The target is a DUF2147 domain-containing protein from Burkholderiaceae.

Target sequence: MKVWQKLGLIAAGLTVSAVAMADPTGTWRTIDDKTGQAKSLVRITNEGGKYVGRIADVLNGPNVCDVCEGEFHGKNLIGQTILWGVTSEGDNEYGGGRIQDPKNGNTYSVNLKDNGSSMVVRGYKGISALGRNQTWQRVR

Starting minibinder sequence: EPSPLSDENMKELMKVLKAVSDNPDATLEDVLAAVREFIEKNKDELSPEAVAWVYAQVILNSEFYDN

Here is the predicted structure of the unmutated complex.
């Protein structure tokens, strides 16, 4: 086995790790579960061991939300935090945090199941089994 | 948070209700039908307190099923 061939094997081995980090960080397209239409882009970052999601773009309306109720009424939605306090619960599941619907201003408990290119986002009150899912699509 | 259900009944309830809630077209009537079926199947094991607690969870999440 020549030196050139050994270097190729080492390089190939290092590329396998590109898929090892399936976590919620990145940019996600959110989908309205009633209409099937894209609503927004949300950027999730890991901030001090907790995941935080901020609106990066609004896809289904103006950035300033005059129709929103509560604290987001008349506000520019870009940069607003709508997901916070989320931590790993093992495997591809995340929880312990909150999600806020900017349209009505309500907050809910949240679980995330990150499948890589998609993520199931479940908002709930009380037990999670009666909450509702959204599927977010990874953009980057 | 403790529930008035046994672990086995709680696991079954979570499975049954999640199957309904995973349907984006599910209505409150669909949820209530699943709850009634769960209660009937397990009635010998469920206290009145447990039954009331199950319905309280439905009420707490009812906004997700309003038309």
């Amino acid at each position: 086995m020549k030196v050139w061939q050994k270097l190729g094997l080492i390089a190939a081995g290092l590329t396998v790790s590109a898929v090892a980090m399936a976590d919620p960080t990145g940019t996600w397209r959110t989908i309205d579960d009633k209409t099937g239409q894209a609503k927004s882009l949300v950027r999730i970052t890991n901030e001090g061991g907790k995941y935080v999601g901020r609106i990066a773009d609004v896809l289904n309306g103006p950035n300033v939300c005059d129709v929103c109720e509560g604290e987001f009424h008349g506000k520019n939605l870009i940069g607003q935090t709508i997901l916070w306090g989320v931590t790993s619960e093992g495997d591809n599941e995340y929880g312990g945090g909150r999600i806020q619907d900017p349209k009505n201003g309500n907050t809910y408990s949240v679980n995330l199941k990150d499948n890589g290119s998609s993520m199931v986002v479940r908002g709930y009150k009380g037990i999670s089994a009666l909450g509702r899912n959204q599927t977010w699509q990874r953009v980057r | 948070e403790p529930s008035p259900l046994s672990d086995e009944n709680m696991k079954e309830l979570m499975k049954v209700l999640k199957a309904v809630s995973d349907n984006p077209d599910a209505t409150l009537e669909d949820v209530l039908a699943a709850v009634r079926e769960f209660i009937e199947k397990n009635k010998d094991e469920l206290s009145p307190e447990a039954v009331a607690w199950v319905y309280a969870q439905v009420i707490l999440n009812s906004e997700f099923y309003d038309n």

All structures and binding outcomes described here are computed, not measured.

## Mutant 1

Changing binder Leu60 to Val, Asn61 to Arg, Glu63 to Ala and Asp66 to Asn is expected to reduce affinity greatly. Originally, Asn61 hydrogen-bonds to the backbone of target Lys125, while Glu63 pairs with that lysine's charge and hydrogen-bonds to target Tyr108. The mutant cannot be placed reliably. Removing an acid and adding a base near the lysine may be unfavorable, but no edit is isolated.

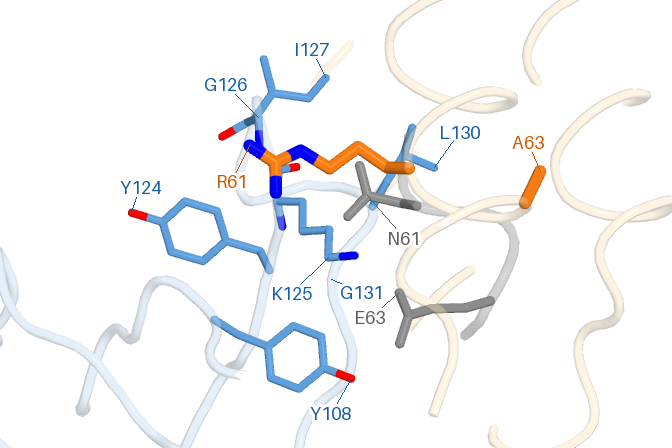
Asn61 to Arg and Glu63 to Ala are overlaid on the earlier pose, with old side chains gray, new ones orange and target residues, including Tyr108 and Lys125, blue. Each close-up shows one of several predicted models, with close polar atoms joined by dashes; some don't hold up in repeat predictions, and the text doesn't count them.

## Mutant 2

With binder Ser3 to Pro and Lys18 to Phe, predicted affinity rises. Position 3 makes no lasting target contact in either form. In helix 1, Lys18 sits near the similarly charged target Arg122, whereas Phe18 rests against target Arg122 and Ala129. Trading repulsion for packing plausibly explains the gain, although the edits are not tested apart. Both carry forward.

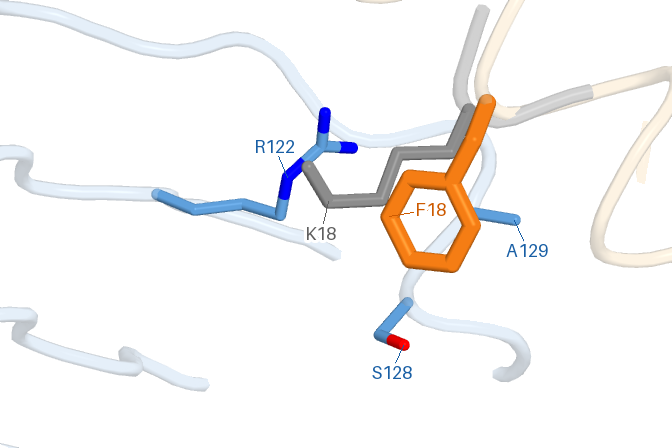
Lys18 to Phe is shown with target Arg122, Ser128 and Ala129.

## Mutant 3

The binder carrying Leu17 to Ile and Ser21 to Asp ranks far worse than the best design so far. Leu17 normally lies against target Ala129 and Leu130, and Ser21 hydrogen-bonds to target Arg122 and the Ala129 backbone. No dependable binding mode emerges, and either helix 1 edit could be responsible.

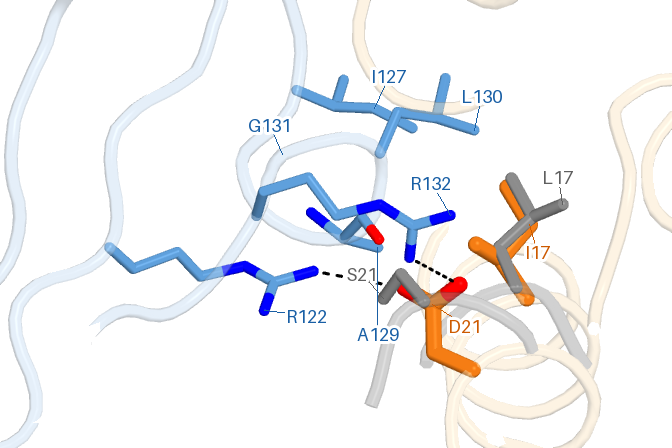
Ser21 to Asp and Leu17 to Ile appear with target Arg122, Ala129 and Leu130.

## Mutant 4

On its own, binder Ser21 to Asp is expected to hurt greatly. Asp21 forms a salt bridge with target Arg122 but gives up serine's hydrogen bonds. Binder Phe18 and Asp22 lose their contacts with that arginine, and Asp22 also loses its bond to target Asn133. The site probably needs a donor for the target Ala129 backbone, which a carboxylate cannot supply.

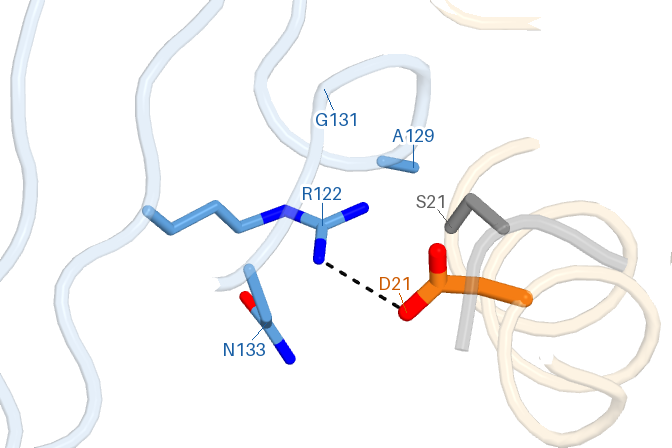
Ser21 to Asp is shown with target Arg122, Ala129 and Asn133.

## Mutant 5

Predicted affinity falls sharply with binder Asn61 to Leu, in helix 3. Leucine contacts target Leu130 and Gly131, but its side chain cannot keep the hydrogen bond to the target Lys125 backbone. Binder Gln57 and Leu60 gain contact with target Leu130 as binder Leu17 and Val31 lose it, and binder Ser21 loses its bond to target Ala129. Asparagine may thus help align the wider interface.

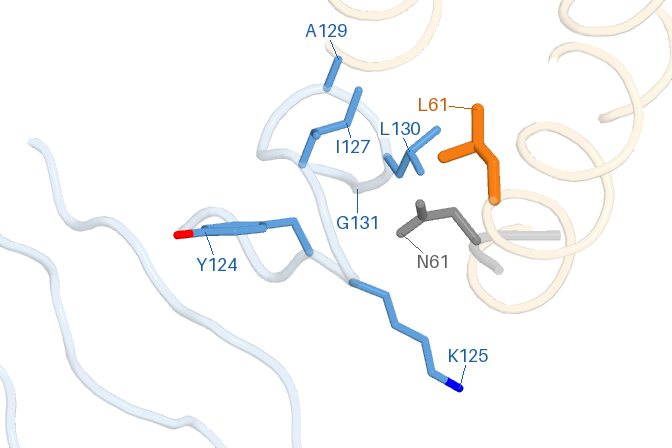
Asn61 to Leu appears with target Lys125, Leu130 and Gly131.

## Mutant 6

Together, binder Phe18 to Tyr, Pro24 to Gly, Phe64 to Tyr and Tyr65 to Thr are expected to reduce affinity substantially. Beforehand, Phe64 nestles among target Tyr108, Gly123, Tyr124, Gly131 and Arg132, Tyr65 hydrogen-bonds to the target Leu130 backbone, and the Pro24 backbone bonds to target Arg132. Threonine may be too short to replace Tyr65, but the mutant's placement is uncertain and the cause unresolved.

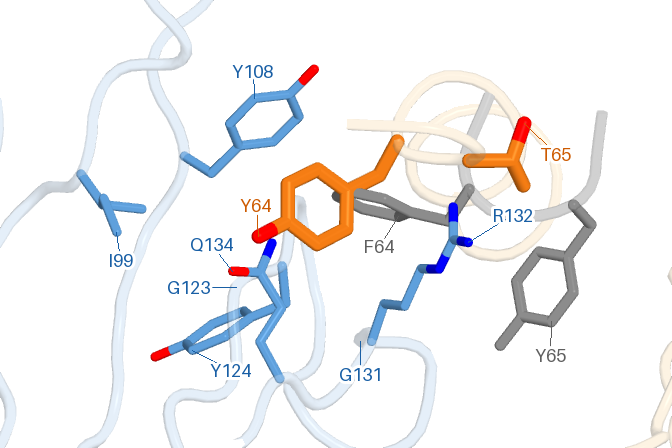
Phe64 to Tyr and Tyr65 to Thr are shown with target Tyr108, Tyr124 and Arg132.

## Mutant 7

Binder Ser21 to Thr is expected to enhance affinity, and it is kept. Threonine preserves the hydrogen bonds to target Arg122 and the Ala129 backbone, while binder Val58 replaces Val31 against target Leu130. The added methyl group may improve the local fit without sacrificing the hydroxyl.

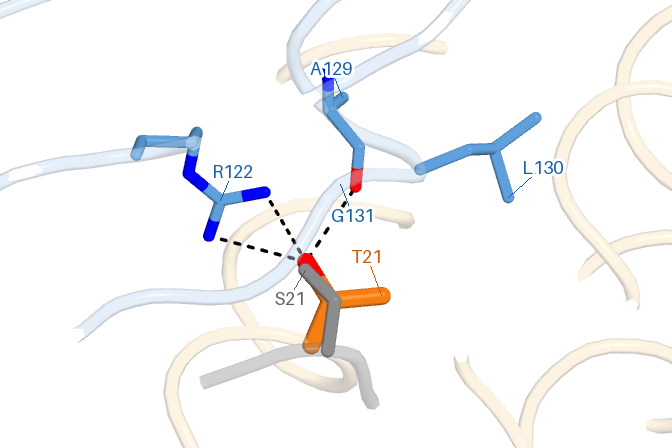
Ser21 to Thr appears with target Arg122, Ala129 and Leu130.

## Mutant 8

The binder with Ala26 to Leu, Ala33 to Lys, Glu37 to Asp and Gln57 to Met is predicted to bind better, and all four edits carry forward. Loop position 26 loses its backbone hydrogen bond to target Arg132. Gln57 bonds to the target Ile127 backbone, whereas Met57 only grazes that region. Positions 33 and 37, in helix 2, have no persistent target contact. Binder Thr21 gains packing with target Leu130, but the contacts do not clearly explain the improvement.

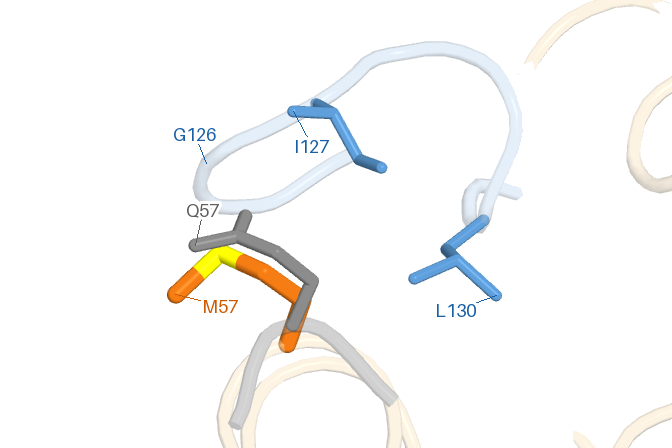
Gln57 to Met is shown with target Gly126, Ile127 and Leu130.

## Mutant 9

Binder Leu17 to Met and Asp66 to Tyr leave predicted affinity essentially unchanged, and neither is adopted. Flexible, nonpolar methionine keeps leucine's contacts with target Ala129 and Leu130. Tyr66 gives up a salt bridge to target Lys34, suggesting that this bridge matters little, unless the edits offset each other.

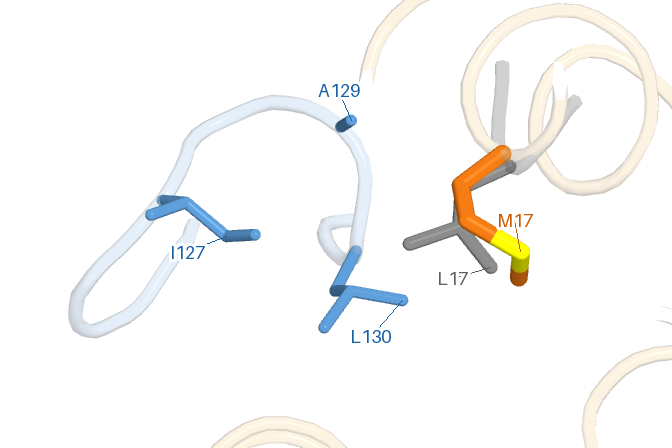
Leu17 to Met appears with target Ile127, Ala129 and Leu130.

## Mutant 10

Combining binder Phe18 to His, Val58 to Tyr, Leu60 to Phe and Phe64 to Tyr gives a mutant that ranks far worse. All four original residues pack against the target, and no trustworthy complex is obtained after their replacement. Tyrosine may crowd the space where Val58 meets target Leu130, although the other edits could matter as much.

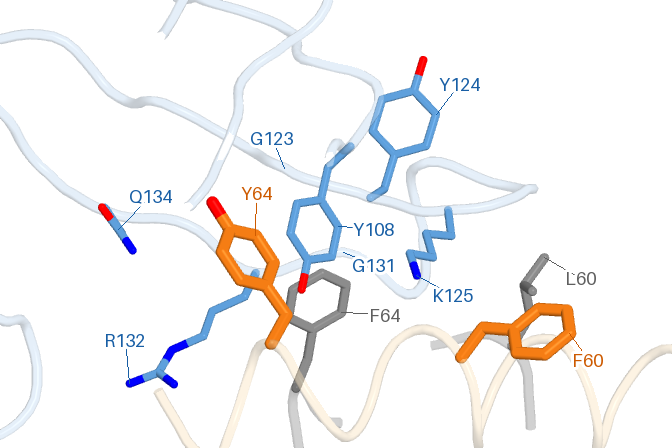
Phe64 to Tyr and Leu60 to Phe are shown with target Tyr108, Lys125 and Arg132.

## Mutant 11

After binder Met14 to Leu, Leu60 to Phe, Tyr65 to Ser and Asp66 to Asn, predicted affinity falls steeply. In the best design so far, Met14 covers target Ile127 and Ala129, and Tyr65 both touches target Leu130 and bonds to its backbone. Serine probably lacks the reach to do this, but with several edits and no reliable pose, that remains an inference.

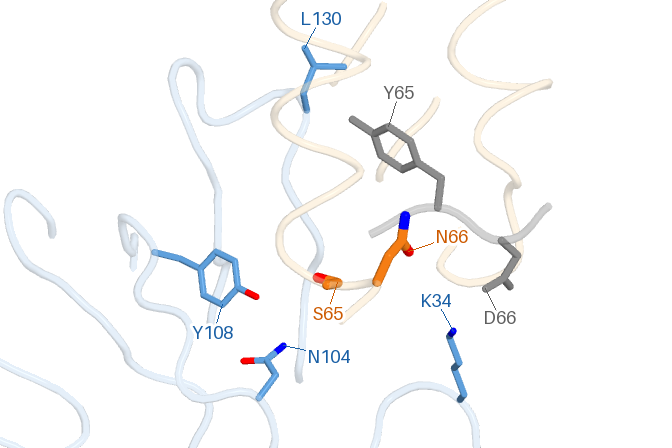
Tyr65 to Ser and Asp66 to Asn are overlaid on the earlier pose with target Lys34 and Leu130.

## Mutant 12

Binder Leu17 to Trp is expected to hurt considerably. Tryptophan retains contact with target Ala129 and Leu130 and adds Ile127. However, binder Met10 loses contact with target Ile127, and binder Asp22 loses its links to target Arg122 and Asn133. Since methionine appears tolerated here, the bulky ring may be displacing helix 1.

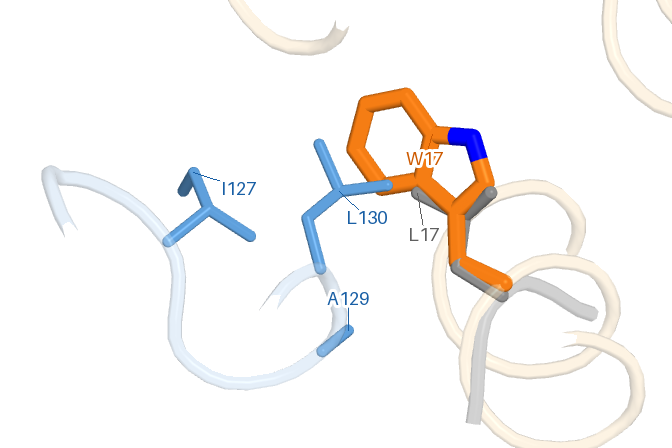
Leu17 to Trp appears with target Ile127, Ala129 and Leu130.

## Mutant 13

With Leu26 to Tyr and Phe64 to Tyr, the binder is predicted to bind worse. Tyr26 gains a hydrogen bond to the target Gly131 backbone, and Tyr64 bonds to the target Gly123 backbone but loses contact with target Tyr124. Elsewhere, binder Thr21 stops packing against target Leu130, and binder Asp22 and Tyr65 lose hydrogen bonds. Accommodating the new hydroxyls may cost more than their bonds return.

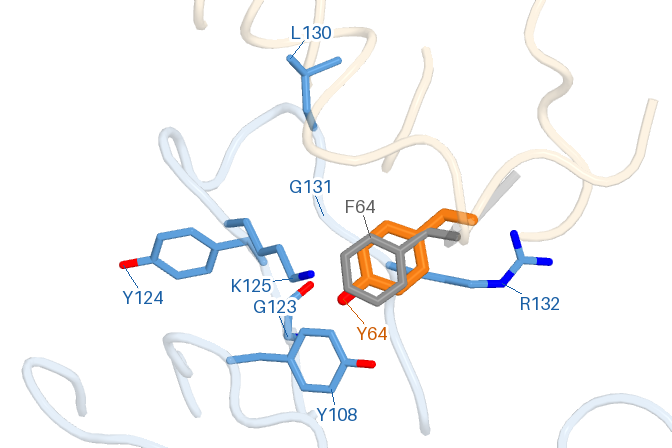
Phe64 to Tyr is shown with target Tyr108, Gly123, Tyr124 and Arg132.

## Mutant 14

The binder with Leu60 to Asp ranks about the same, and the edit is not kept. Leucine leans on target Lys125, whereas aspartate only brushes it and forms no salt bridge despite the opposite charge. This helix 3 contact seems to contribute little.

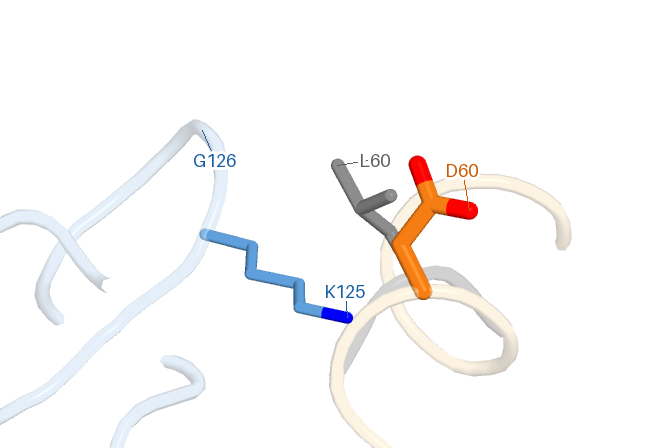
Leu60 to Asp appears with target Lys125 and Gly126.

## Mutant 15

Binder Leu17 to Phe, Leu26 to Ile, Val58 to Arg and Leu60 to Ile are expected to reduce affinity severely. Leu17 and Val58 both contact target Leu130 beforehand, and the mutant has no well-defined placement. A rigid ring and a charged side chain may fit poorly around this nonpolar residue, though neither is tested alone.

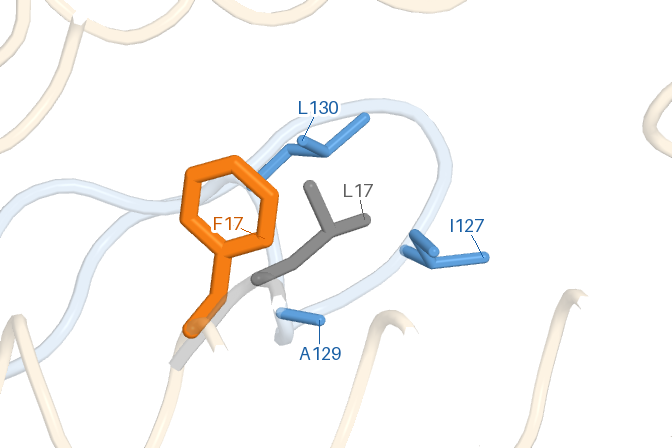
Leu17 to Phe is shown with target Ile127, Ala129 and Leu130.

## Mutant 16

The binder bearing Asn61 to His, Glu63 to Val, Phe64 to Met and Asp66 to Gly is predicted to bind far worse. These edits remove the acids paired with target Lys125 and Lys34, the amide bonded to the target Lys125 backbone, and the ring beside target Tyr108. The losses may add up, but the modelled complex is too uncertain to apportion them.

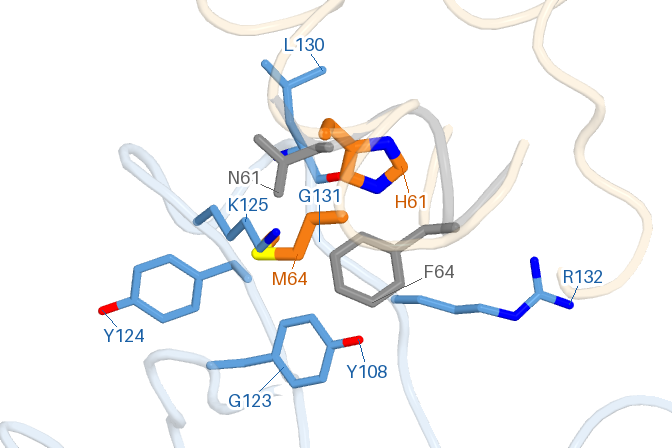
Phe64 to Met and Asn61 to His are overlaid on the earlier pose with target Tyr108, Lys125 and Arg132.

## Final design and target preferences

Mutant 8 is the best design overall. It ranks far better than the start and has a confidently predicted interface. It carries Ser3 to Pro, Lys18 to Phe, Ser21 to Thr, Ala26 to Leu, Ala33 to Lys, Glu37 to Asp and Gln57 to Met.

Final sequence: EPPPLSDENMKELMKVLFAVTDNPDLTLEDVLKAVRDFIEKNKDELSPEAVAWVYAMVILNSEFYDN

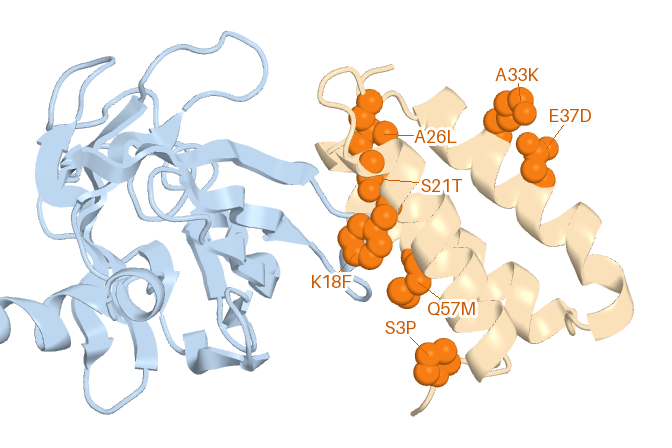
The final complex shows the target in pale blue and the binder in pale orange, with side chains that differ from the start as orange spheres.

The predictions favor a nonpolar surface around target Ile127, Ala129 and Leu130, supplied by binder Met10, Met14, Leu17, Trp53 and Val58. Near target Arg122, they favor phenylalanine over lysine at binder position 18 and a small hydroxyl side chain, preferably threonine, at 21, with Asp22 providing the salt bridge. Binder Asn61 supplies an amide for the target Lys125 backbone. The acid of binder Glu63 and the rings of Phe64 and Tyr65 complete the main interface, although they are only edited in combination. Binder positions 60 and 66 appear more forgiving.

The predictions most clearly disfavor tryptophan at binder position 17, aspartate at 21 and leucine at 61. Less direct evidence argues against large or charged residues at 58, replacing Phe64, or shortening Tyr65. New contacts tend not to help when they disrupt the hydrogen bonds made by binder positions 21, 22 and 61.